The target is the Ricin B lectin domain-containing protein from Scleroderma citrinum Foug A, or possibly one domain of it.

Target sequence: MSNTLQISGDNYISTSSIYVGVNSSSQVVVNGAKTKFNFKYDSGSYTISYTDKSGTKYVQLDGPKPPPLHVIVGGAGQKWVINPVSGKPSTYSISPVSDPKHAWSDPGKGVNPRWIYDQENPDSTQPQLEFLISAN

Starting minibinder: QAFRKAMTPKSKRTDRHVLRKIREYRAKERAGTITDDERNDLAIHENFYPNFIRVQKRRYAELLAAQ

Co-folded model of the target and the binder:
């Protein structure tokens, strides 16, 4: 099967035309920094990693704790389901395998840091739950 | 109100927790004691809660329609 329908290798993530990055507190944030995340597909889900001068860290939720949970990079990582948004090229929702009705949510401008959090998703058409993932 | 009684135990715990955090942070905001980190956490909880409630109400409506 062609790799064009699966995300692989180094890609940039954005939402609302703003790049997602990793700040000095290991938080995954909408900060405009053009940041490489490495996507490895296996059996229906992904691991997502981030590498800087200090090493490679893995994208995960900051649980266990009461919701809302947030997206961080850490040592353990976790698996993610990445689903295309119908009708929008290169646009996806990103969900924890353990709670596929949840999704990454952009809290919007006016939140600082603009820290992506895990939101129960009633449908996938909400712009705050939509992420562009592209090698460019 | 009836949708809250129909929530799962986990969802009821989430509802109580999030409302408590919002109340606590808003009280700190009024008192001028809120930190920057707490203000950011308040904003996240305030973004989270309406969507959480909308999902619970939709689930309740679906339960009623299935009767």
């Amino acid at each position: 099967m062609s790799n064009t329908l699966q995300i692989s290798g180094d890609n940039y993530i954005s939402t609302s035309s703003i790049y997602v990055g990793v700040n000095s507190s290991s938080q995954v944030v909408v900060n405009g920094a053009k940041t490489k995340f490495n996507f490895k597909y296996d059996s229906g889900s992904y691991t997502i990693s981030y590498t800087d001068k200090s090493g490679t860290k893995y994208v995960q939720l900051d649980g266990p704790k009461p919701p809302p949970l947030h997206v961080i990079v850490g040592g353990a990582g976790q698996k993610w389901v990445i689903n295309p948004v119908s009708g929008k090229p290169s646009t996806y929702s990103i969900s924890p395998v353990s709670d596929p009705k949840h999704a990454w949510s952009d809290p919007g401008k006016g939140v600082n840091p603009r820290w992506i959090y895990d939101q129960e998703n009633p449908d996938s058409t909400q712009p705050q739950l939509e992420f562009l993932i592209s090698a460019n | 109100q009836a949708f809250r009684k129909a929530m799962t135990p986990k969802s009821k715990r989430t509802d109580r927790h999030v409302l408590r955090k919002i109340r606590e942070y808003r009280a700190k905001e009024r008192a001028g004691t809120i930190t920057d980190d707490e203000r950011n956490d308040l904003a996240i909880h305030e973004n989270f809660y309406p969507n959480f409630i909308r999902v619970q109400k939709r689930r309740y409506a679906e339960l009623l329609a299935a009767q």

All structures and binding effects described here are computed, and none has been measured.

## Trial 1: positions 54 and 58

The binder's third helix takes two edits, R to T at position 54 and R to Q at position 58. R54 only grazes the target's P122 and Q126, while R58 lies against P122 and hydrogen-bonds to its backbone. The variant is a far poorer predicted binder and cannot be placed reliably on the target. Either edit could be responsible, and the starting design remains the reference.

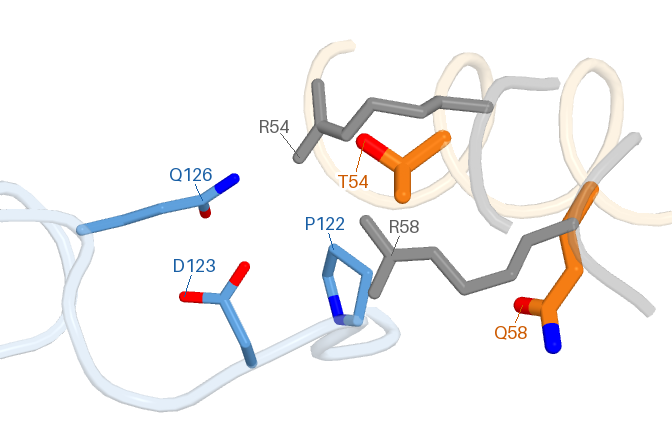
R54T and R58Q overlaid on the reference pose near target P122, D123 and Q126, with old side chains gray, new ones orange and target residues blue. These views use one predicted model apiece and draw its polar contacts as dashes; the description keeps to bonds found in a majority of the models.

## Trial 2: position 48

The edit is F to M at position 48, where the binder's ring rests against target P67, P68 and Y117. It is predicted to weaken binding greatly, leaving no dependable pose. Methionine is also hydrophobic, but probably cannot replace a flat aromatic face against proline and tyrosine rings.

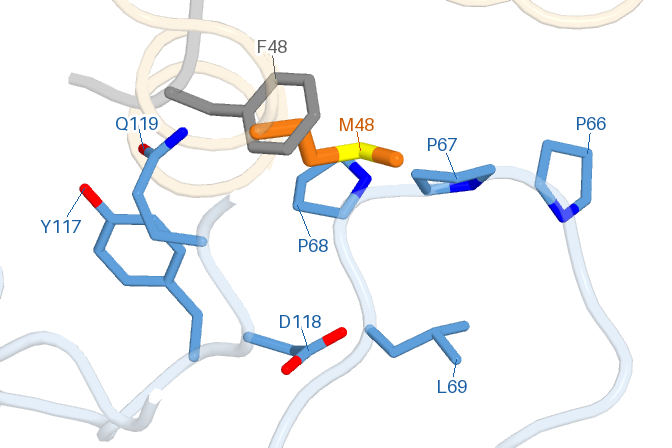
F48M overlaid on the reference pose near target P67, P68 and Y117.

## Trial 3: position 47

N to V at position 47 replaces a binder amide that hydrogen-bonds to the backbone of target P107. The variant comes out far behind in the prediction, with its placement uncertain. Valine cannot make that bond, and its short, branched shape may offer little contact in exchange.

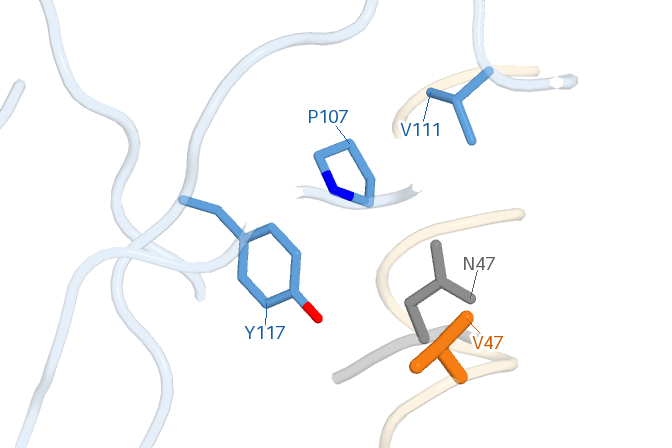
N47V overlaid on the reference pose near target P107, V111 and Y117.

## Trial 4: positions 48 and 51

F to L at position 48 comes with N to H at position 51. F48 sits against target P67, P68 and Y117, and N51 against Q119. The predicted effect is strongly negative, and no convincing complex emerges. Losing the phenyl ring could suffice, as in trial 2, though histidine may contribute.

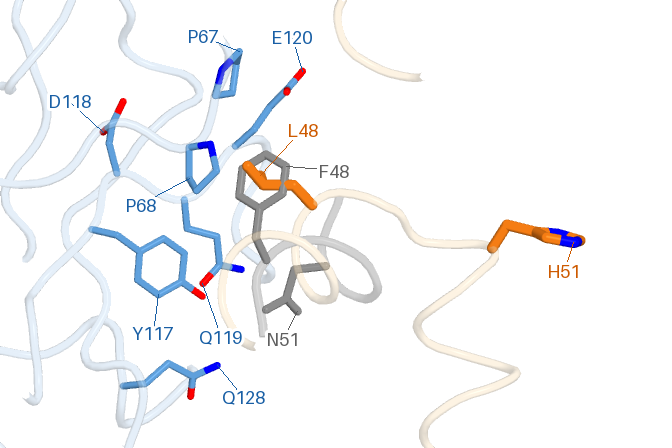
F48L and N51H near target P67, P68, Y117 and Q119.

## Trial 5: position 47

N to E at position 47 puts an acid in place of the amide bonded to the target's P107 backbone. The variant is inferior by the score. E47 lies against target Y117 and hydrogen-bonds to it and to Q128, but the P107 bond is gone, and binder V55 and R58 lose hold of P122. A carboxylate cannot donate to a backbone carbonyl, and its charge may be costly to bury here.

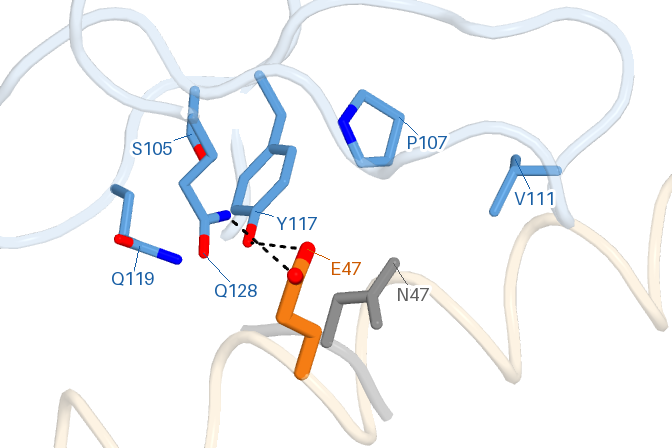
N47E near target P107, Y117 and Q128.

## Trial 6: positions 44 and 55

The edits are I to T at position 44 and V to R at position 55. I44 nestles among target P68, H70, P107 and Y117, while V55 touches E120 and P122. The pair is predicted to weaken binding severely, and the pose becomes unreliable. Small, polar threonine probably fills the ring-lined site poorly, but its effect is not separated from arginine's.

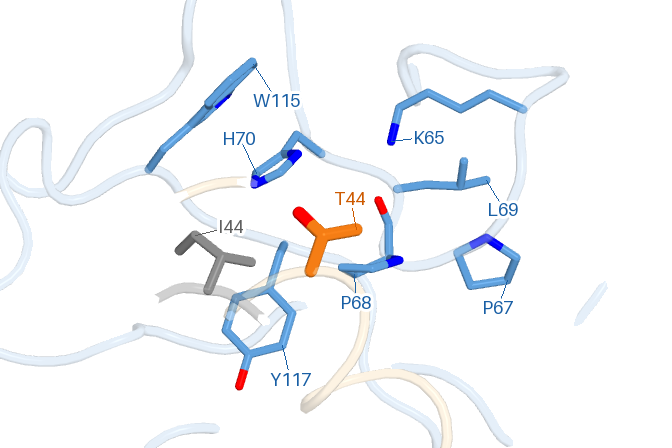
I44T overlaid on the reference pose near target P68, H70, W115 and Y117.

## Trial 7: position 54

R to N at position 54 changes a binder residue that only brushes target P122 and Q126. The result is a much poorer predicted binder with no settled placement. Such faint contacts do not explain the loss. Arginine may support the helix or supply useful charge near the target's acidic residues.

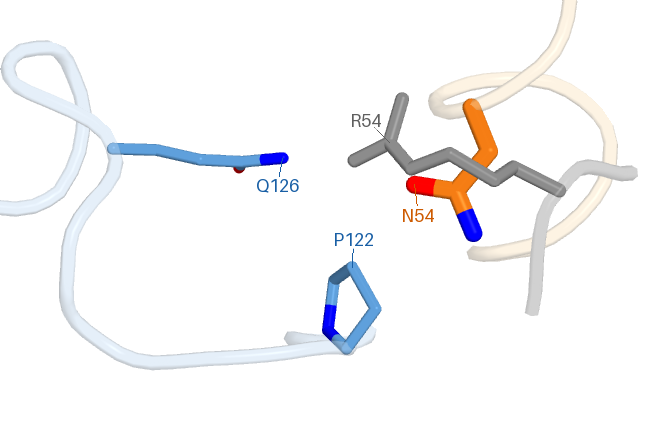
R54N overlaid on the reference pose near target P122 and Q126.

## Trial 8: positions 55 and 56

V to F at position 55 is paired with Q to M at position 56. V55 contacts target E120 and P122, and Q56 hydrogen-bonds to E120. The variant is far inferior by the score, and its binding mode is unresolved. The ring may crowd the loop, or methionine's inability to replace the hydrogen bond may matter.

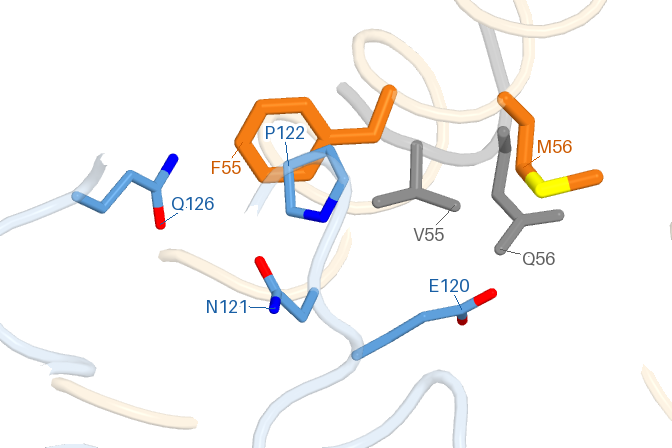
V55F and Q56M overlaid on the reference pose near target E120, N121 and P122.

## Trial 9: positions 14 and 43

The edits are T to N at position 14, in the second helix, and A to K at position 43, in the third. T14 touches target P67, and A43 hardly reaches V111. The variant comes out ahead in the prediction and becomes the reference, carrying both edits forward.

N14 keeps the P67 contact, while K43 lies along V111 and hydrogen-bonds to the backbone of G110. Binder V18 also gains contact with P67, and N40 with V111. Lysine's hydrocarbon stem and polar tip plausibly suit this loop, although neither edit is tested alone.

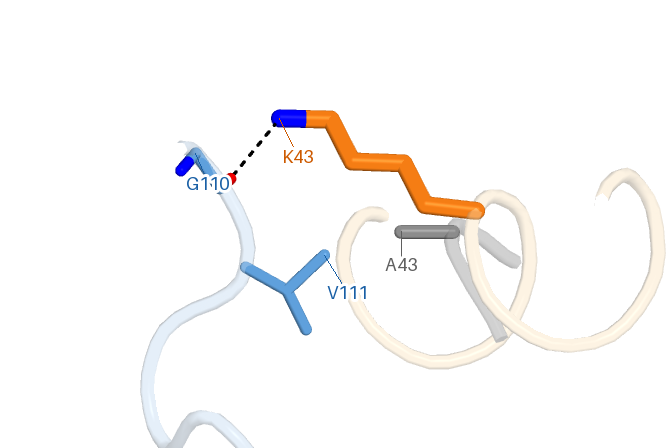
A43K near target G110 and V111.

## Trial 10: positions 48 and 51

F to Q at position 48 accompanies N to D at position 51. In the new reference, F48 touches target P67, P68, Y117 and Q119, and its backbone hydrogen-bonds to Q119, which N51 also contacts. The predicted effect is sharply negative, with no trustworthy pose. Glutamine likely covers the prolines poorly, and aspartate may be unwelcome near the target's D118 and E120.

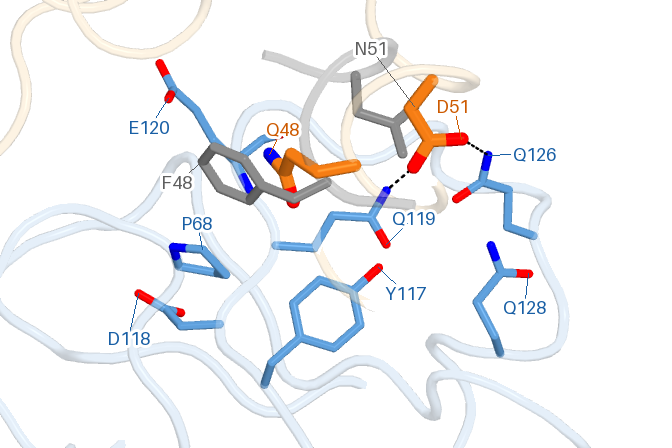
F48Q and N51D near target P68, Y117, D118, Q119 and E120.

## Trial 11: positions 48 and 55

This trial combines F to V at position 48 with V to I at position 55. F48 spans target P67, P68, Y117 and Q119, and V55 meets E120 and P122. The variant falls far behind in the prediction and lacks a credible placement. Shrinking F48 is the likelier cause, since the other edit adds just one carbon, but neither is isolated.

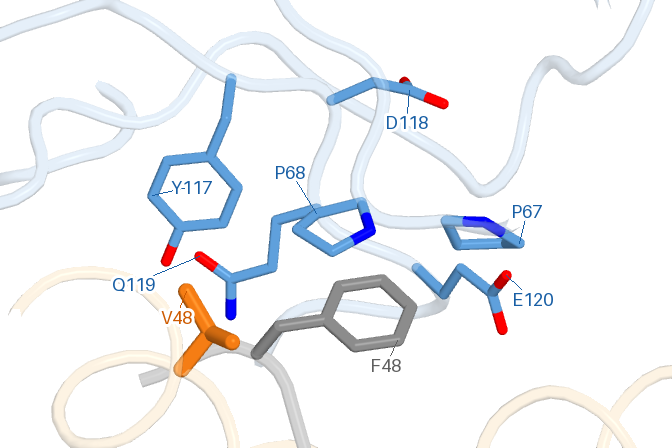
F48V near target P67, P68, Y117 and Q119.

## Trial 12: position 45

H to I at position 45 replaces a binder ring that leans on target P68. The edit is predicted to weaken binding substantially, and the complex is no longer well defined. As at position 48, a flat ring may suit proline better than an aliphatic side chain does.

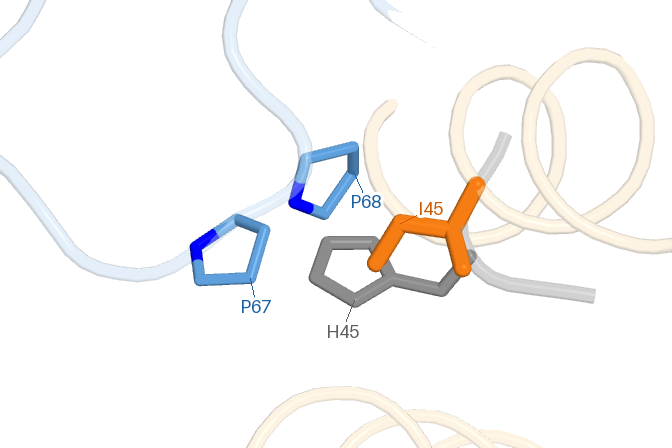
H45I overlaid on the reference pose near target P67 and P68.

## Trial 13: position 47

N to Q at position 47 lengthens the amide side chain that hydrogen-bonds to the target's P107 backbone. The variant is a better predicted binder and becomes the reference. Q47 keeps that bond, settles against P107 itself and adds a hydrogen bond to Y117. The extra methylene appears to supply reach without the charge that glutamate brings.

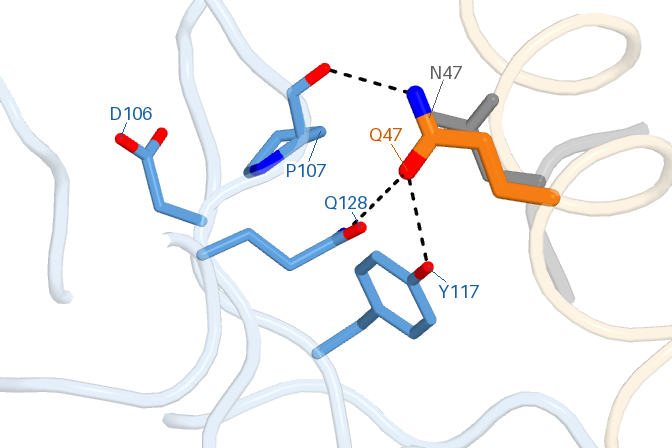
N47Q near target P107 and Y117.

## Trial 14: position 47

Q to M at position 47 swaps out the amide that touches target P107 and bonds to its backbone and to Y117. The variant is about level by the score, so Q47 stays. M47 keeps the contact with P107 but makes neither hydrogen bond. Taken with the valine and glutamate trials, this suggests that a long, uncharged side chain matters more than those particular bonds.

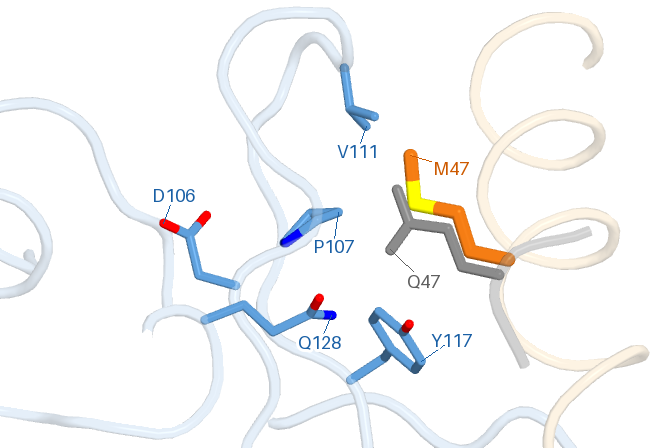
Q47M near target P107 and Y117.

## Trial 15: positions 51 and 55

The edits are N to E at position 51 and V to R at position 55. N51 rests on target Q119, and V55 now on E120 and N121. Predicted binding is essentially unchanged, and neither edit is kept.

Both new residues preserve those contacts, R55 adds a salt bridge to E120, and binder N40 gains a hydrogen bond to the P113 backbone. An exposed salt bridge may gain little over contact with water, or the edits may offset each other. That arginine fits here points to threonine 44 as the likelier problem in trial 6.

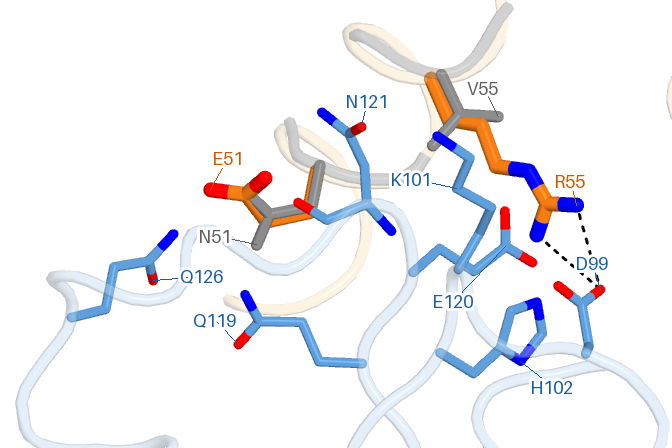
N51E and V55R near target Q119, E120 and N121.

## Trial 16: position 40

N to S at position 40 shortens a binder residue that touches target V111 and N112 and hydrogen-bonds to the N112 backbone. The predicted effect is positive, and this variant becomes the reference.

S40 instead sits against P113 and bonds to its backbone. Binder D41 gains a hydrogen bond to H70, and N51 gains one to the E120 backbone, while V18 loses contact with P67 and V55 with E120. The smaller side chain may let the helix reseat more favorably.

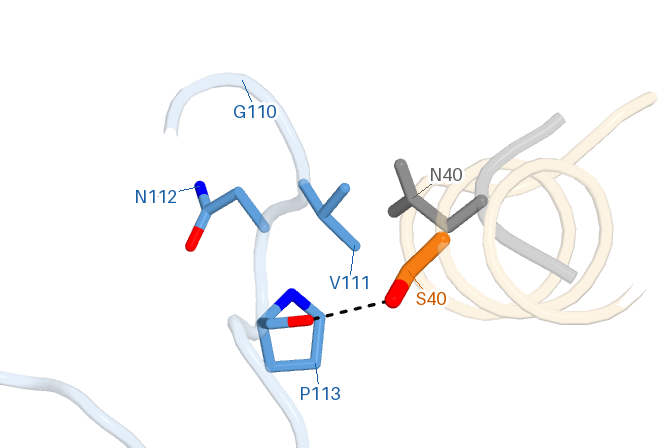
N40S near target V111, N112 and P113.

## Trial 17: positions 48 and 51

F to L at position 48 and N to H at position 51 are applied to the current reference. Here F48 contacts target P67, P68 and E120, while N51 hydrogen-bonds to Q119 and the E120 backbone. The variant is far inferior by the score, with no reliable pose. As in trial 4, losing the phenyl ring is a plausible cause, and histidine may also disturb the bonds asparagine makes.

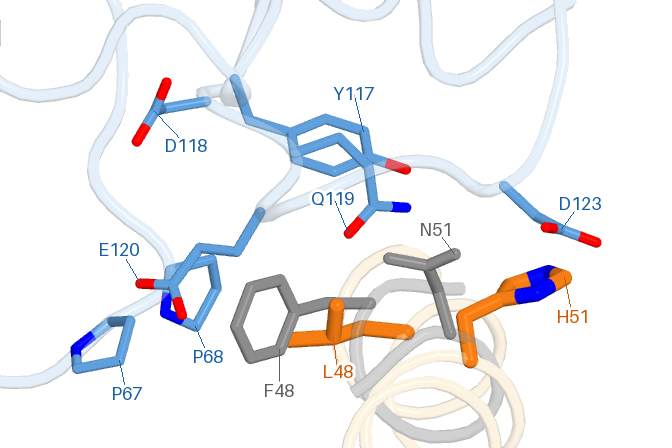
F48L and N51H overlaid on the reference pose near target P67, P68, Q119 and E120.

## Trial 18: position 40

S to K at position 40 replaces the serine that touches target P113 and bonds to its backbone. The variant is a much poorer predicted binder, and its position on the target is uncertain. Long, charged lysine probably fits badly in a space that accommodates asparagine and favors serine.

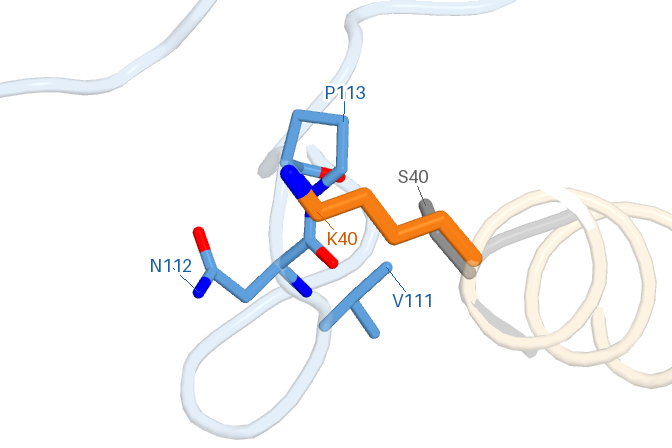
S40K overlaid on the reference pose near target V111, N112 and P113.

## Trial 19: position 58

R to I at position 58 changes a binder residue that by now has no persistent target contact. The prediction shows little difference, and R58 is retained. I58 makes no lasting contact either, which suggests that this position lies outside the current interface.

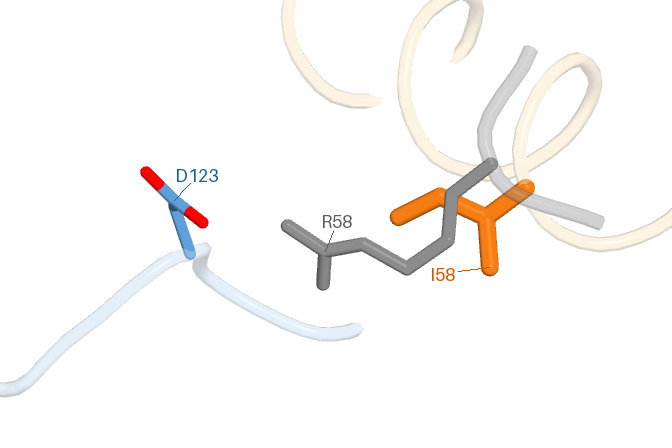
R58I near target D123.

## What the target wants

The best design is that of trial 16, a far better predicted binder than the start, with a confidently modelled interface. It carries T to N at position 14, N to S at position 40, A to K at position 43 and N to Q at position 47.

Final minibinder: QAFRKAMTPKSKRNDRHVLRKIREYRAKERAGTITDDERSDLKIHEQFYPNFIRVQKRRYAELLAAQ

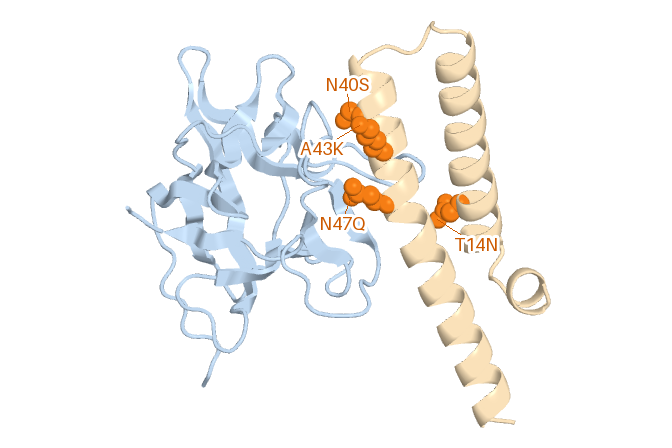
The final complex, with the target pale blue, the binder pale orange and the changed side chains as orange spheres.

The predictions favor a helix that covers the target's proline-rich loops with rings and hydrophobic side chains. Binder F48 lies against P67 and P68, H45 against P68, and I44 among P68, H70, P107, W115 and Y117. Every variant altering one of these binder residues is predicted to bind far worse, though position 44 is changed only alongside another edit. From the second helix, N14 and H17 touch P67 and P66.

Around this core, the predictions favor neutral or donor side chains that reach the target's backbone. Position 40 suits a small polar residue beside P113, and position 47 a long, uncharged one, glutamine or methionine, against P107. K43 reaches G110 and V111, though it shares its predicted gain with N14. Binder D41 and N51 add hydrogen bonds to H70, Q119 and E120. Position 55 appears to tolerate arginine when paired with glutamate at 51, and position 58 accepts isoleucine.

The predictions argue against removing the rings at 45 and 48, placing lysine at 40, or using valine or glutamate at 47. They also advise caution in replacing R54, whose importance in the starting design its faint contacts do not explain.